The target is a DUF218 domain-containing protein from Oceanobacillus.

Target sequence: MKMLKRLSYIITTLFGIQLLFLLARRFLIVNERPKKADVIIVLSGGPGRLEKGAALFKEGNADQLMLTNSNDTWATAQEAIELGIPEDKLILEERAISTHTNAIYALEKMKEQQLTSAIIISSDFHMRRVRYIFSKVYENTGIELTFVAAPYLKNDFLMEGWEIQTIFYEWVKTFGYWLGAYEVAEKD

Starting minibinder: SLAEDLRYIRRLRRRRDRAGRRLLRSSGKDGLAAFWEFVDAMHKLPQAEHEYRERLRAERRRRRQ

Computed backbone of the complex, before any changes:
């Protein structure tokens, strides 16, 4: 009798923790409907992002595609060309080492080419931090941003360990940015 | 390739271990820097390991067909 009550309490607590992580996952995901823009900006650091950006480009959502930190193994100029993006439509940004520097150096490229609207592509779990950082950096620039997610998480009720770890550390990084700790910038 | 995935995973594990040791030995700004390096590696590792497993599964499916 007492053992069954203790097991029930443990199971209920684990279920509550699971629901907390589902909420944590849900608040990380930002995905807006694509809106035609001057450029599609593909943020490096994850699989599927370049493919999503290329698909939007081919659908006519922008006339140019920017690769941030284009020496990354996930989003190279050669891979974009292989996906059908004309080389003369590529803008290469090669200095970024973090989400914060992605926003800064992409803004410089946009100003150089007089671009005033962008679709920002990143992984679903990362987009809340991306939106926060880009919105802060692009504040008062007059540049319109739309944040479109490349699907990455399975979005199943039962999360795998790798997803739980990804969500947990994404929140740790998000809190770090909210507290202004981005000066010790992560390579992202 | 699978080999590139493994090299990347090993690099991330080395970064995690170095950052962890620095974190335990350091304080102040040096400890904070080590903490963020550890967090970055811990954030990237599960994704890299998952992608390696998915690529390995895809390779095995192709061999069976």
């Amino acid at each position: 009798m007492k053992m069954l009550k203790r097991l029930s309490y443990i199971i209920t607590t684990l279920f509550g923790i699971q629901l907390l992580f589902l909420l944590a996952r849900r608040f990380l995901i930002v995905n807006e409907r694509p809106k035609k823009a001057d450029v599609i900006i593909v943020l490096s650091g994850g699989p599927g992002r370049l493919e999503k950006g290329a698909a939007l480009f081919k659908e006519g959502n922008a006339d140019q595609l920017m690769l941030t930190n284009s020496n990354d193994t996930w989003a190279t100029a050669q891979e974009a060309i292989e996906l059908g993006i004309p080389e003369d439509k590529l803008i290469l940004e090669e200095r970024a080492i973090s989400t914060h520097t992605n926003a800064i150096y992409a803004l410089e490229k946009m100003k150089e080419q007089q671009l005033t609207s962008a679709i920002i592509i990143s992984s679903d779990f990362h987009m809340r931090r991306v939106r926060y950082i880009f919105s802060k950096v692009y504040e008062n620039t007059g540049i319109e941003l739309t944040f479109v997610a490349a699907p990455y998480l399975k979005n199943d009720f039962l999360m795998e360990g790798w997803e739980i770890q990804t969500i947990f550390y994404e929140w740790v990084k998000t809190f770090g940015y909210w507290l202004g700790a981005y000066e010790v910038a992560e390579k992202d | 390739s699978l080999a590139e995935d493994l090299r990347y995973i090993r690099r991330l594990r080395r970064r995690r271990d170095r950052a962890g040791r620095r974190l335990l030995r350091s304080s102040g700004k040096d400890g904070l820097a080590a903490f963020w390096e550890f967090v970055d590696a811990m954030h990237k590792l599960p994704q890299a390991e998952h992608e390696y497993r998915e690529r390995l599964r895809a390779e095995r499916r192709r061999r069976r067909q």

None of these binders was made or assayed, so every structure and every effect on binding is a computed prediction.

## Mutant 1: His43→Arg

His43, in the binder's second helix, lay against the target's Thr166, Tyr169, Glu170 and Lys173 and hydrogen-bonded to Glu170. Replacing it with arginine had a strongly negative predicted effect, and the mutant could not be placed reliably on the target. Arginine might have paired with Glu170, but it is longer than histidine and would bring a positive charge close to Lys173. Either feature could have made it a poor fit.

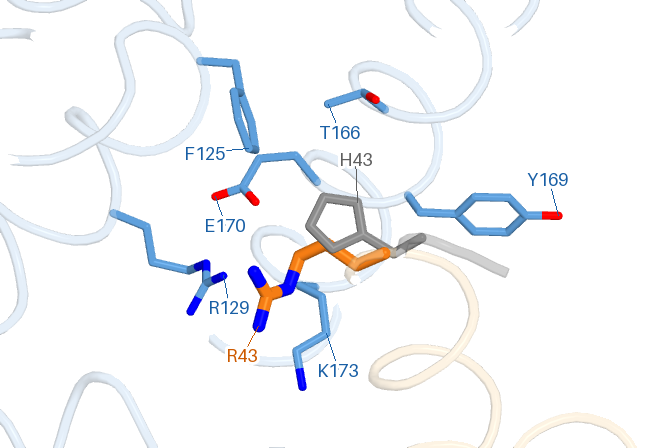
His43→Arg, with the old side chain in gray, the new one in orange and target residues, including Thr166, Tyr169, Glu170 and Lys173, in blue. Dashes in these pictures mark polar contacts in a single prediction; some don't hold up in repeat predictions, and the text doesn't count them.

## Mutant 2: His43→Leu and Arg53→Ala

This mutant paired leucine at position 43, the hydrogen-bond partner of the target's Glu170, with alanine at position 53, where arginine only grazed the target's Trp162. The predicted effect was again strongly negative, with no dependable binding geometry. Leucine cannot hydrogen-bond through its side chain and seemed the likelier cause, although the two edits were not separated.

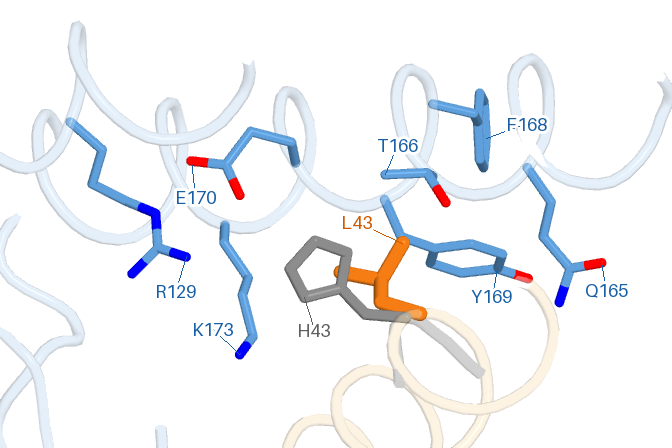
His43→Leu, overlaid on the earlier design's pose, near the target's Thr166, Tyr169, Glu170 and Lys173.

## Mutant 3: Trp36→Tyr

The binder's Trp36, which rested on the target's Val172, Gly176 and Ala181, became tyrosine. The edit had a large negative predicted effect and left the binder's position uncertain. Glycine and alanine leave room on a helix surface for a broad ring, and the smaller tyrosine, with its polar tip, probably covered this nonpolar patch less well.

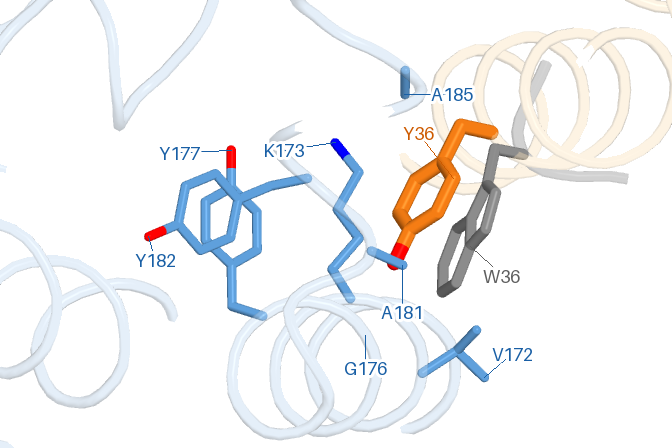
Trp36→Tyr beside the target's Val172, Gly176, Tyr177 and Ala181.

## Mutant 4: Met42→Phe

Met42 of the binder leaned on the target's Tyr169, and its backbone hydrogen-bonded to Gln165. With phenylalanine there, the predicted effect was sharply negative, and no convincing complex emerged. Both residues are hydrophobic, so the difference may have been shape: methionine can bend around a neighboring ring in ways that rigid phenylalanine cannot.

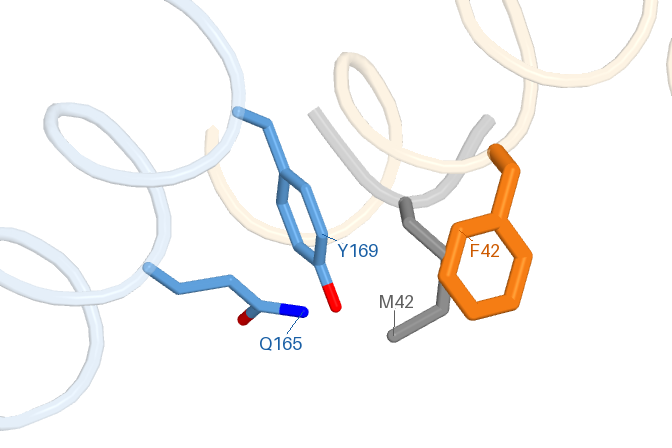
Met42→Phe with the target's Gln165 and Tyr169.

## Mutant 5: Glu51→Phe

Phenylalanine replaced the binder's Glu51, which touched the target's loop residues Pro47 and Trp74 and hydrogen-bonded to Tyr152. The predicted effect was neutral, and the edit was not kept.

Phe51 still met Pro47 and Trp74 but gave up the hydrogen bond. Elsewhere, the binder's Tyr8 reached Trp74 and its Lys44 formed a salt bridge with the target's Asp188. However, binder Asp40 came near that same negative charge, and binder His50 lost its hydrogen bond to Trp162. The gains and losses may have canceled.

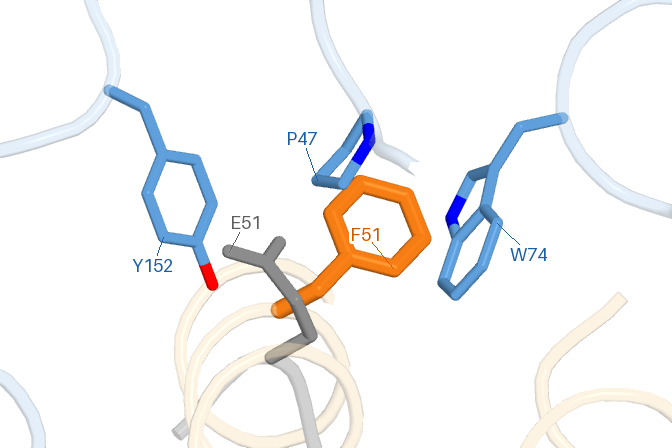
Glu51→Phe among the target's Pro47, Trp74 and Tyr152.

## Mutant 6: Arg53→Lys

The binder's Arg53, in marginal contact with the target's Trp162, was changed to lysine. The predicted effect was negligible, and the starting sequence remained the best design so far. Lys53 made no lasting contact with the target, suggesting that this position contributed little and adding to the suspicion that Leu43 had been the problem in mutant 2.

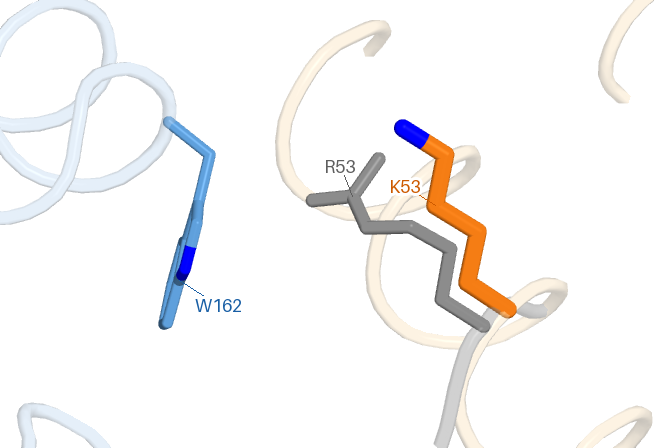
Arg53→Lys and the target's Trp162.

## Mutant 7: Met42→Glu

Glutamate took the place of the binder's Met42, the residue lying against the target's Tyr169. A large negative effect was predicted, and the binder had no well-defined placement. Glutamate is flexible, but its charge is costly to shield from water against an aromatic ring. Taken with the phenylalanine result, this suggested a need for a side chain both nonpolar and pliable.

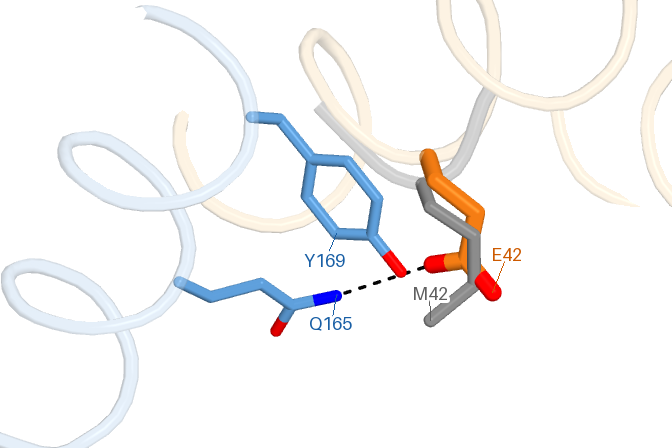
Met42→Glu next to the target's Gln165 and Tyr169.

## Mutant 8: Pro46→Ala

Pro46, within the binder's second helix, sat against the target's Trp162 and Gln165. Changing it to alanine had a negative predicted effect, and the edit was dropped.

Ala46 touched only Gln165. The hydrogen bonds from binder Met42 to Gln165 and from binder His43 to Glu170 disappeared, as did the contact of binder Gln47 with Thr166. Alanine generally suits a helix better than proline does, but its methyl group was apparently too small to fill the space beside Trp162.

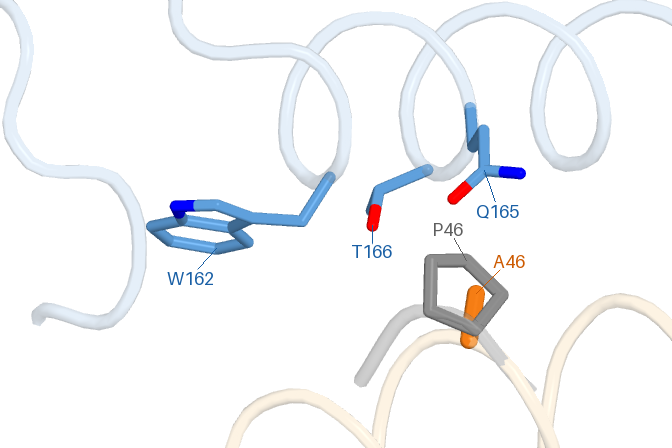
Pro46→Ala facing the target's Trp162, Gln165 and Thr166.

## Mutant 9: His43→Asn

Asparagine was tried in place of the binder's His43, which sat among the target's Thr166, Tyr169, Glu170 and Lys173. The predicted effect was heavily negative, with no trustworthy model of the complex. Polarity alone was evidently not enough. Asparagine is shorter than histidine and may have been unable to reach Glu170.

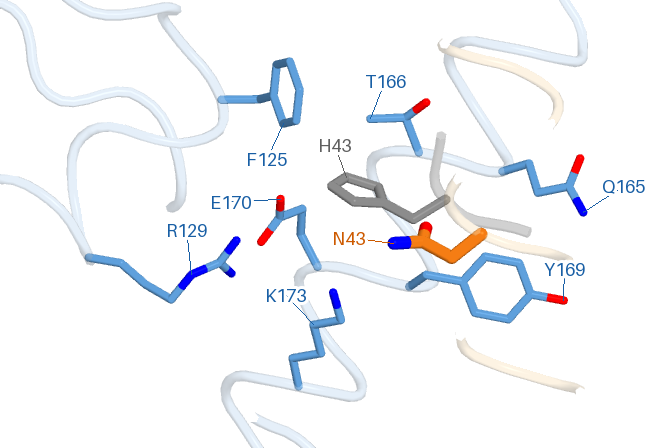
His43→Asn with the target's Thr166, Tyr169, Glu170 and Lys173.

## Mutant 10: Val39→Ile

The binder's Val39, nestled against the target's Tyr169, Val172 and Lys173, was enlarged to isoleucine. The predicted effect was essentially nil, so valine stayed.

Ile39 kept Tyr169 and Val172 but no longer touched Lys173. The binder also lost the packing of Asp40 on Lys173, the backbone hydrogen bond from Met42 to Gln165 and the contact of Glu51 with the target's Pro47. The site seemed to tolerate an extra carbon without rewarding it.

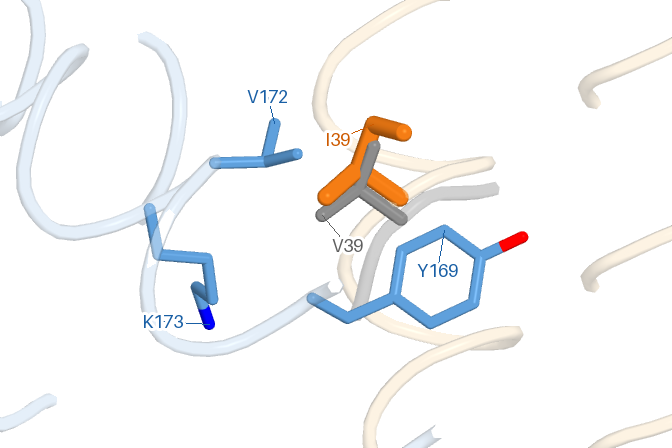
Val39→Ile against the target's Tyr169, Val172 and Lys173.

## Mutant 11: His50→Met

His50 of the binder both packed against and hydrogen-bonded to the target's Trp162. Methionine at this position had a strongly negative predicted effect, leaving the mode of binding unresolved. The hydrogen bond had vanished without a net penalty in mutant 5, so the loss of histidine's flat ring against the tryptophan may have mattered more.

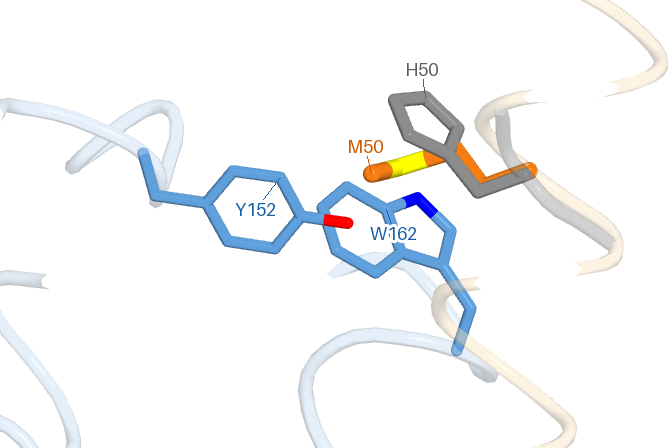
His50→Met, superimposed on the earlier design's pose, with the target's Tyr152 and Trp162.

## Mutant 12: Pro46→Val

Valine replaced the binder's Pro46, the neighbor of the target's Trp162 and Gln165. The predicted effect was positive, and this mutant became the best design so far.

Val46 kept both contacts and added Tyr169. That came despite losses elsewhere: binder Val39 left Tyr169, binder Gln47 left Thr166, and the backbone of Met42 no longer bonded to Gln165. Valine's branched, nonpolar side chain probably filled the space that alanine had left open, while also restoring the backbone amide hydrogen that proline lacks.

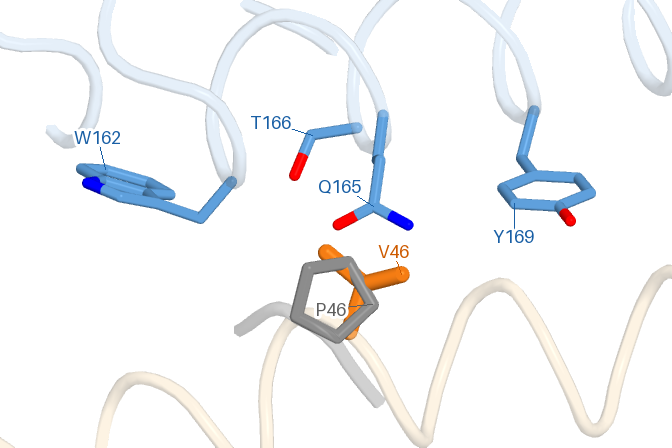
Pro46→Val amid the target's Trp162, Gln165, Thr166 and Tyr169.

## Mutant 13: Lys29→Arg and His43→Gln

Two edits were added to the Val46 design. Lys29, earlier in the second helix, had no stable contact with the target, while His43 lay among the target's Thr166, Tyr169, Glu170 and Lys173 and bonded to Glu170. Together the edits had a positive predicted effect, and both were carried forward.

Arg29 rested on the target's Val184. Gln43 packed against Tyr169 and hydrogen-bonded to Glu170, Lys173 and the backbone of Thr166. The binder's Tyr8, Leu32 and Val39 gained contacts with Asp72, Val184 and Tyr169, respectively, while its Glu51 lost the hydrogen bond to Tyr152.

Glutamine has roughly histidine's reach, and its neutral amide can donate to glutamate while accepting from lysine. That could explain why it fitted where arginine, leucine and asparagine had not, but the gain could not be assigned to either edit alone.

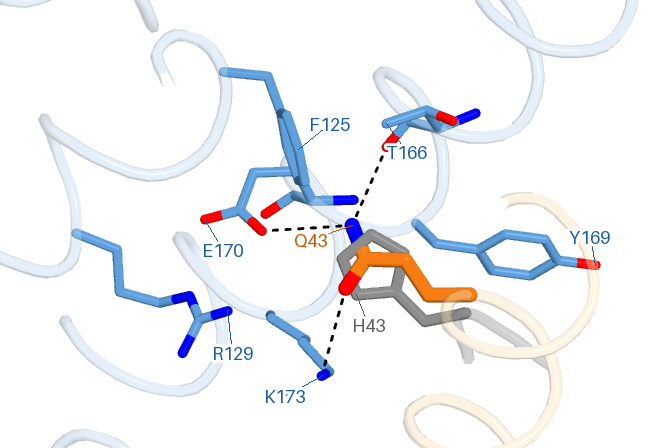
His43→Gln surrounded by the target's Thr166, Tyr169, Glu170 and Lys173.

## Mutant 14: Gln47→Ile

In the best design so far, the binder's Gln47 touched the target's Tyr152. With isoleucine in its place, the predicted effect was positive, and the edit was retained.

Ile47 contacted Phe125 and Thr166 as well as Tyr152. Binder Glu51 now packed against Tyr152 and regained its hydrogen bond there, and binder Arg15 formed a salt bridge with Asp72, although Leu32 slipped off Val184. A hydrocarbon side chain probably suited this largely aromatic pocket better than a polar amide did.

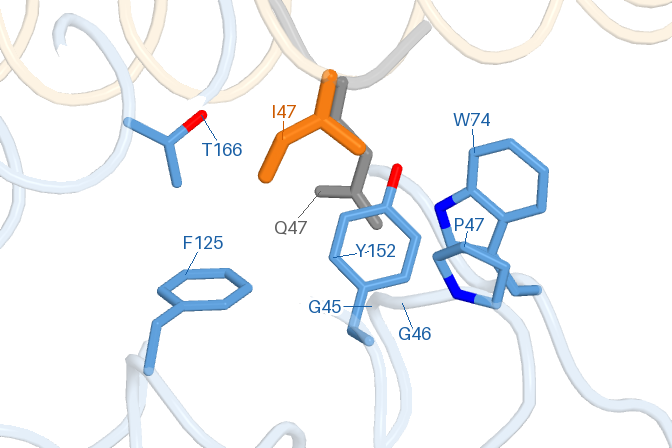
Gln47→Ile with the target's Pro47, Trp74, Phe125, Tyr152 and Thr166.

## Mutant 15: Val46→Asn

The binder's Val46, in contact with the target's Trp162, Gln165 and Tyr169, was exchanged for asparagine. This edit's predicted effect was negative, so valine was kept.

Asn46 still touched Gln165 and made hydrogen bonds to Thr166 and the backbone of Trp162. It no longer packed against Trp162 or Tyr169, however, and binder Glu51 lost its packing on Tyr152. As with alanine, reduced nonpolar contact was the likely cost, and the new hydrogen bonds apparently did not repay it.

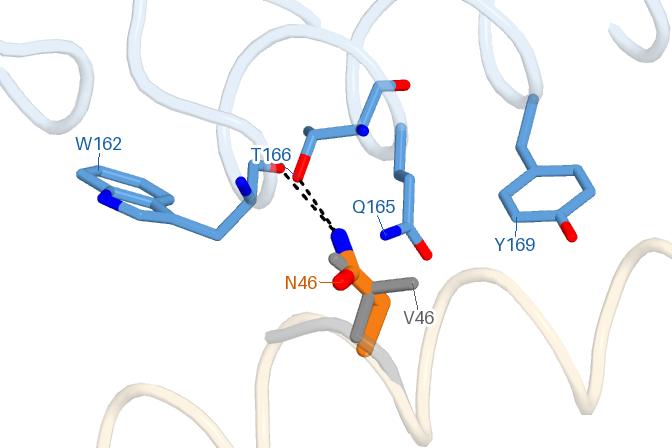
Val46→Asn near the target's Trp162, Gln165, Thr166 and Tyr169.

## Mutant 16: Tyr8→Arg

Tyr8, in the binder's first helix, lay against Asp72 and Trp74 in a target loop. Substituting arginine had a positive predicted effect, making this mutant the best design so far.

Arg8 preserved both contacts and added a salt bridge to Asp72 and a hydrogen bond to the backbone of Thr73. The binder's Arg15 and Lys44 traded their salt bridges with Asp72 for hydrogen bonds to Asn71, with Arg15 bonding to its backbone. Binder Leu12 came against Asp72, and Ile47 lost touch with Thr166. Arginine probably suited this loop because it can lie along a tryptophan ring while offering a positive charge to an aspartate.

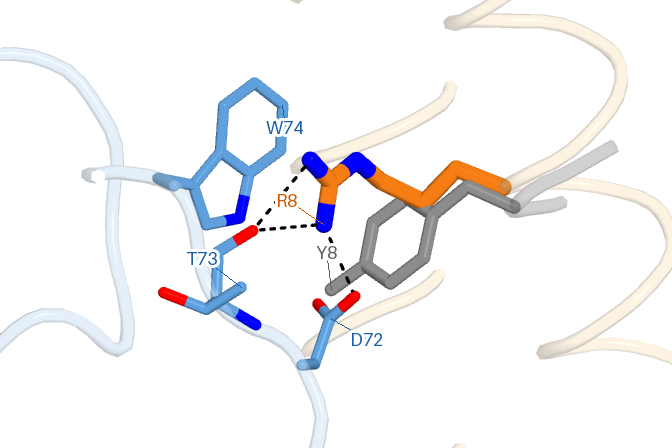
Tyr8→Arg beside the target's Asp72, Thr73 and Trp74.

## What the target wants from a binder

Mutant 16 was the best design overall, carrying Tyr8→Arg, Lys29→Arg, His43→Gln, Pro46→Val and Gln47→Ile. Its interface was modelled with confidence, and the predicted effect relative to the start was strongly positive.

Final sequence: SLAEDLRRIRRLRRRRDRAGRRLLRSSGRDGLAAFWEFVDAMQKLVIAEHEYRERLRAERRRRRQ

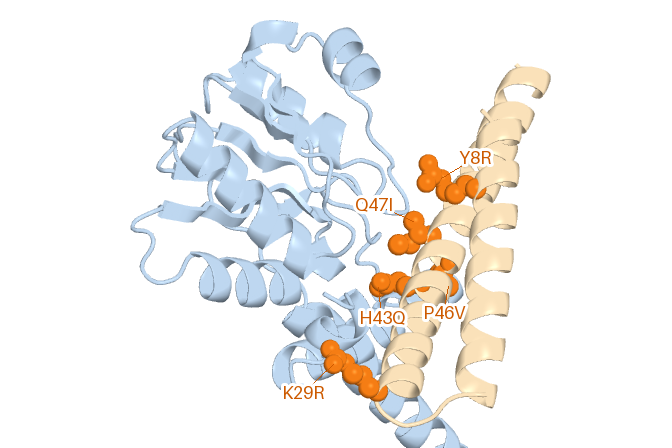
The final complex, with the target in pale blue, the binder in pale orange and the side chains that differ from the start as orange spheres.

The predictions favored a second helix that fitted closely along the target from Trp162 to Ala185. On the binder, that meant a broad tryptophan at 36 over the target's Gly176 and Ala181, valine or isoleucine at 39, flexible methionine at 42 against Tyr169, and histidine at 50 against Trp162. Branched nonpolar side chains were preferred at 46 and 47, with valine beside the target's Trp162 and isoleucine among its Pro47, Phe125 and Tyr152.

Polar groups were favored where the target offered charged partners. Binder position 43 suited a medium-length hydrogen-bonding residue near Glu170 and Lys173, either histidine or glutamine, the latter tried only together with Arg29. Asp40, never varied, paired with Lys173. On the first helix, arginine at 8 was preferred against the loop from Asp72 to Trp74. Positions 51 and 53 tolerated phenylalanine and lysine, respectively, without gain.

The predictions argued against tyrosine at 36, a rigid ring or a negative charge at 42, a small or polar residue at 46, and methionine at 50. At 43 they disfavored long, charged arginine, short asparagine and probably nonpolar leucine.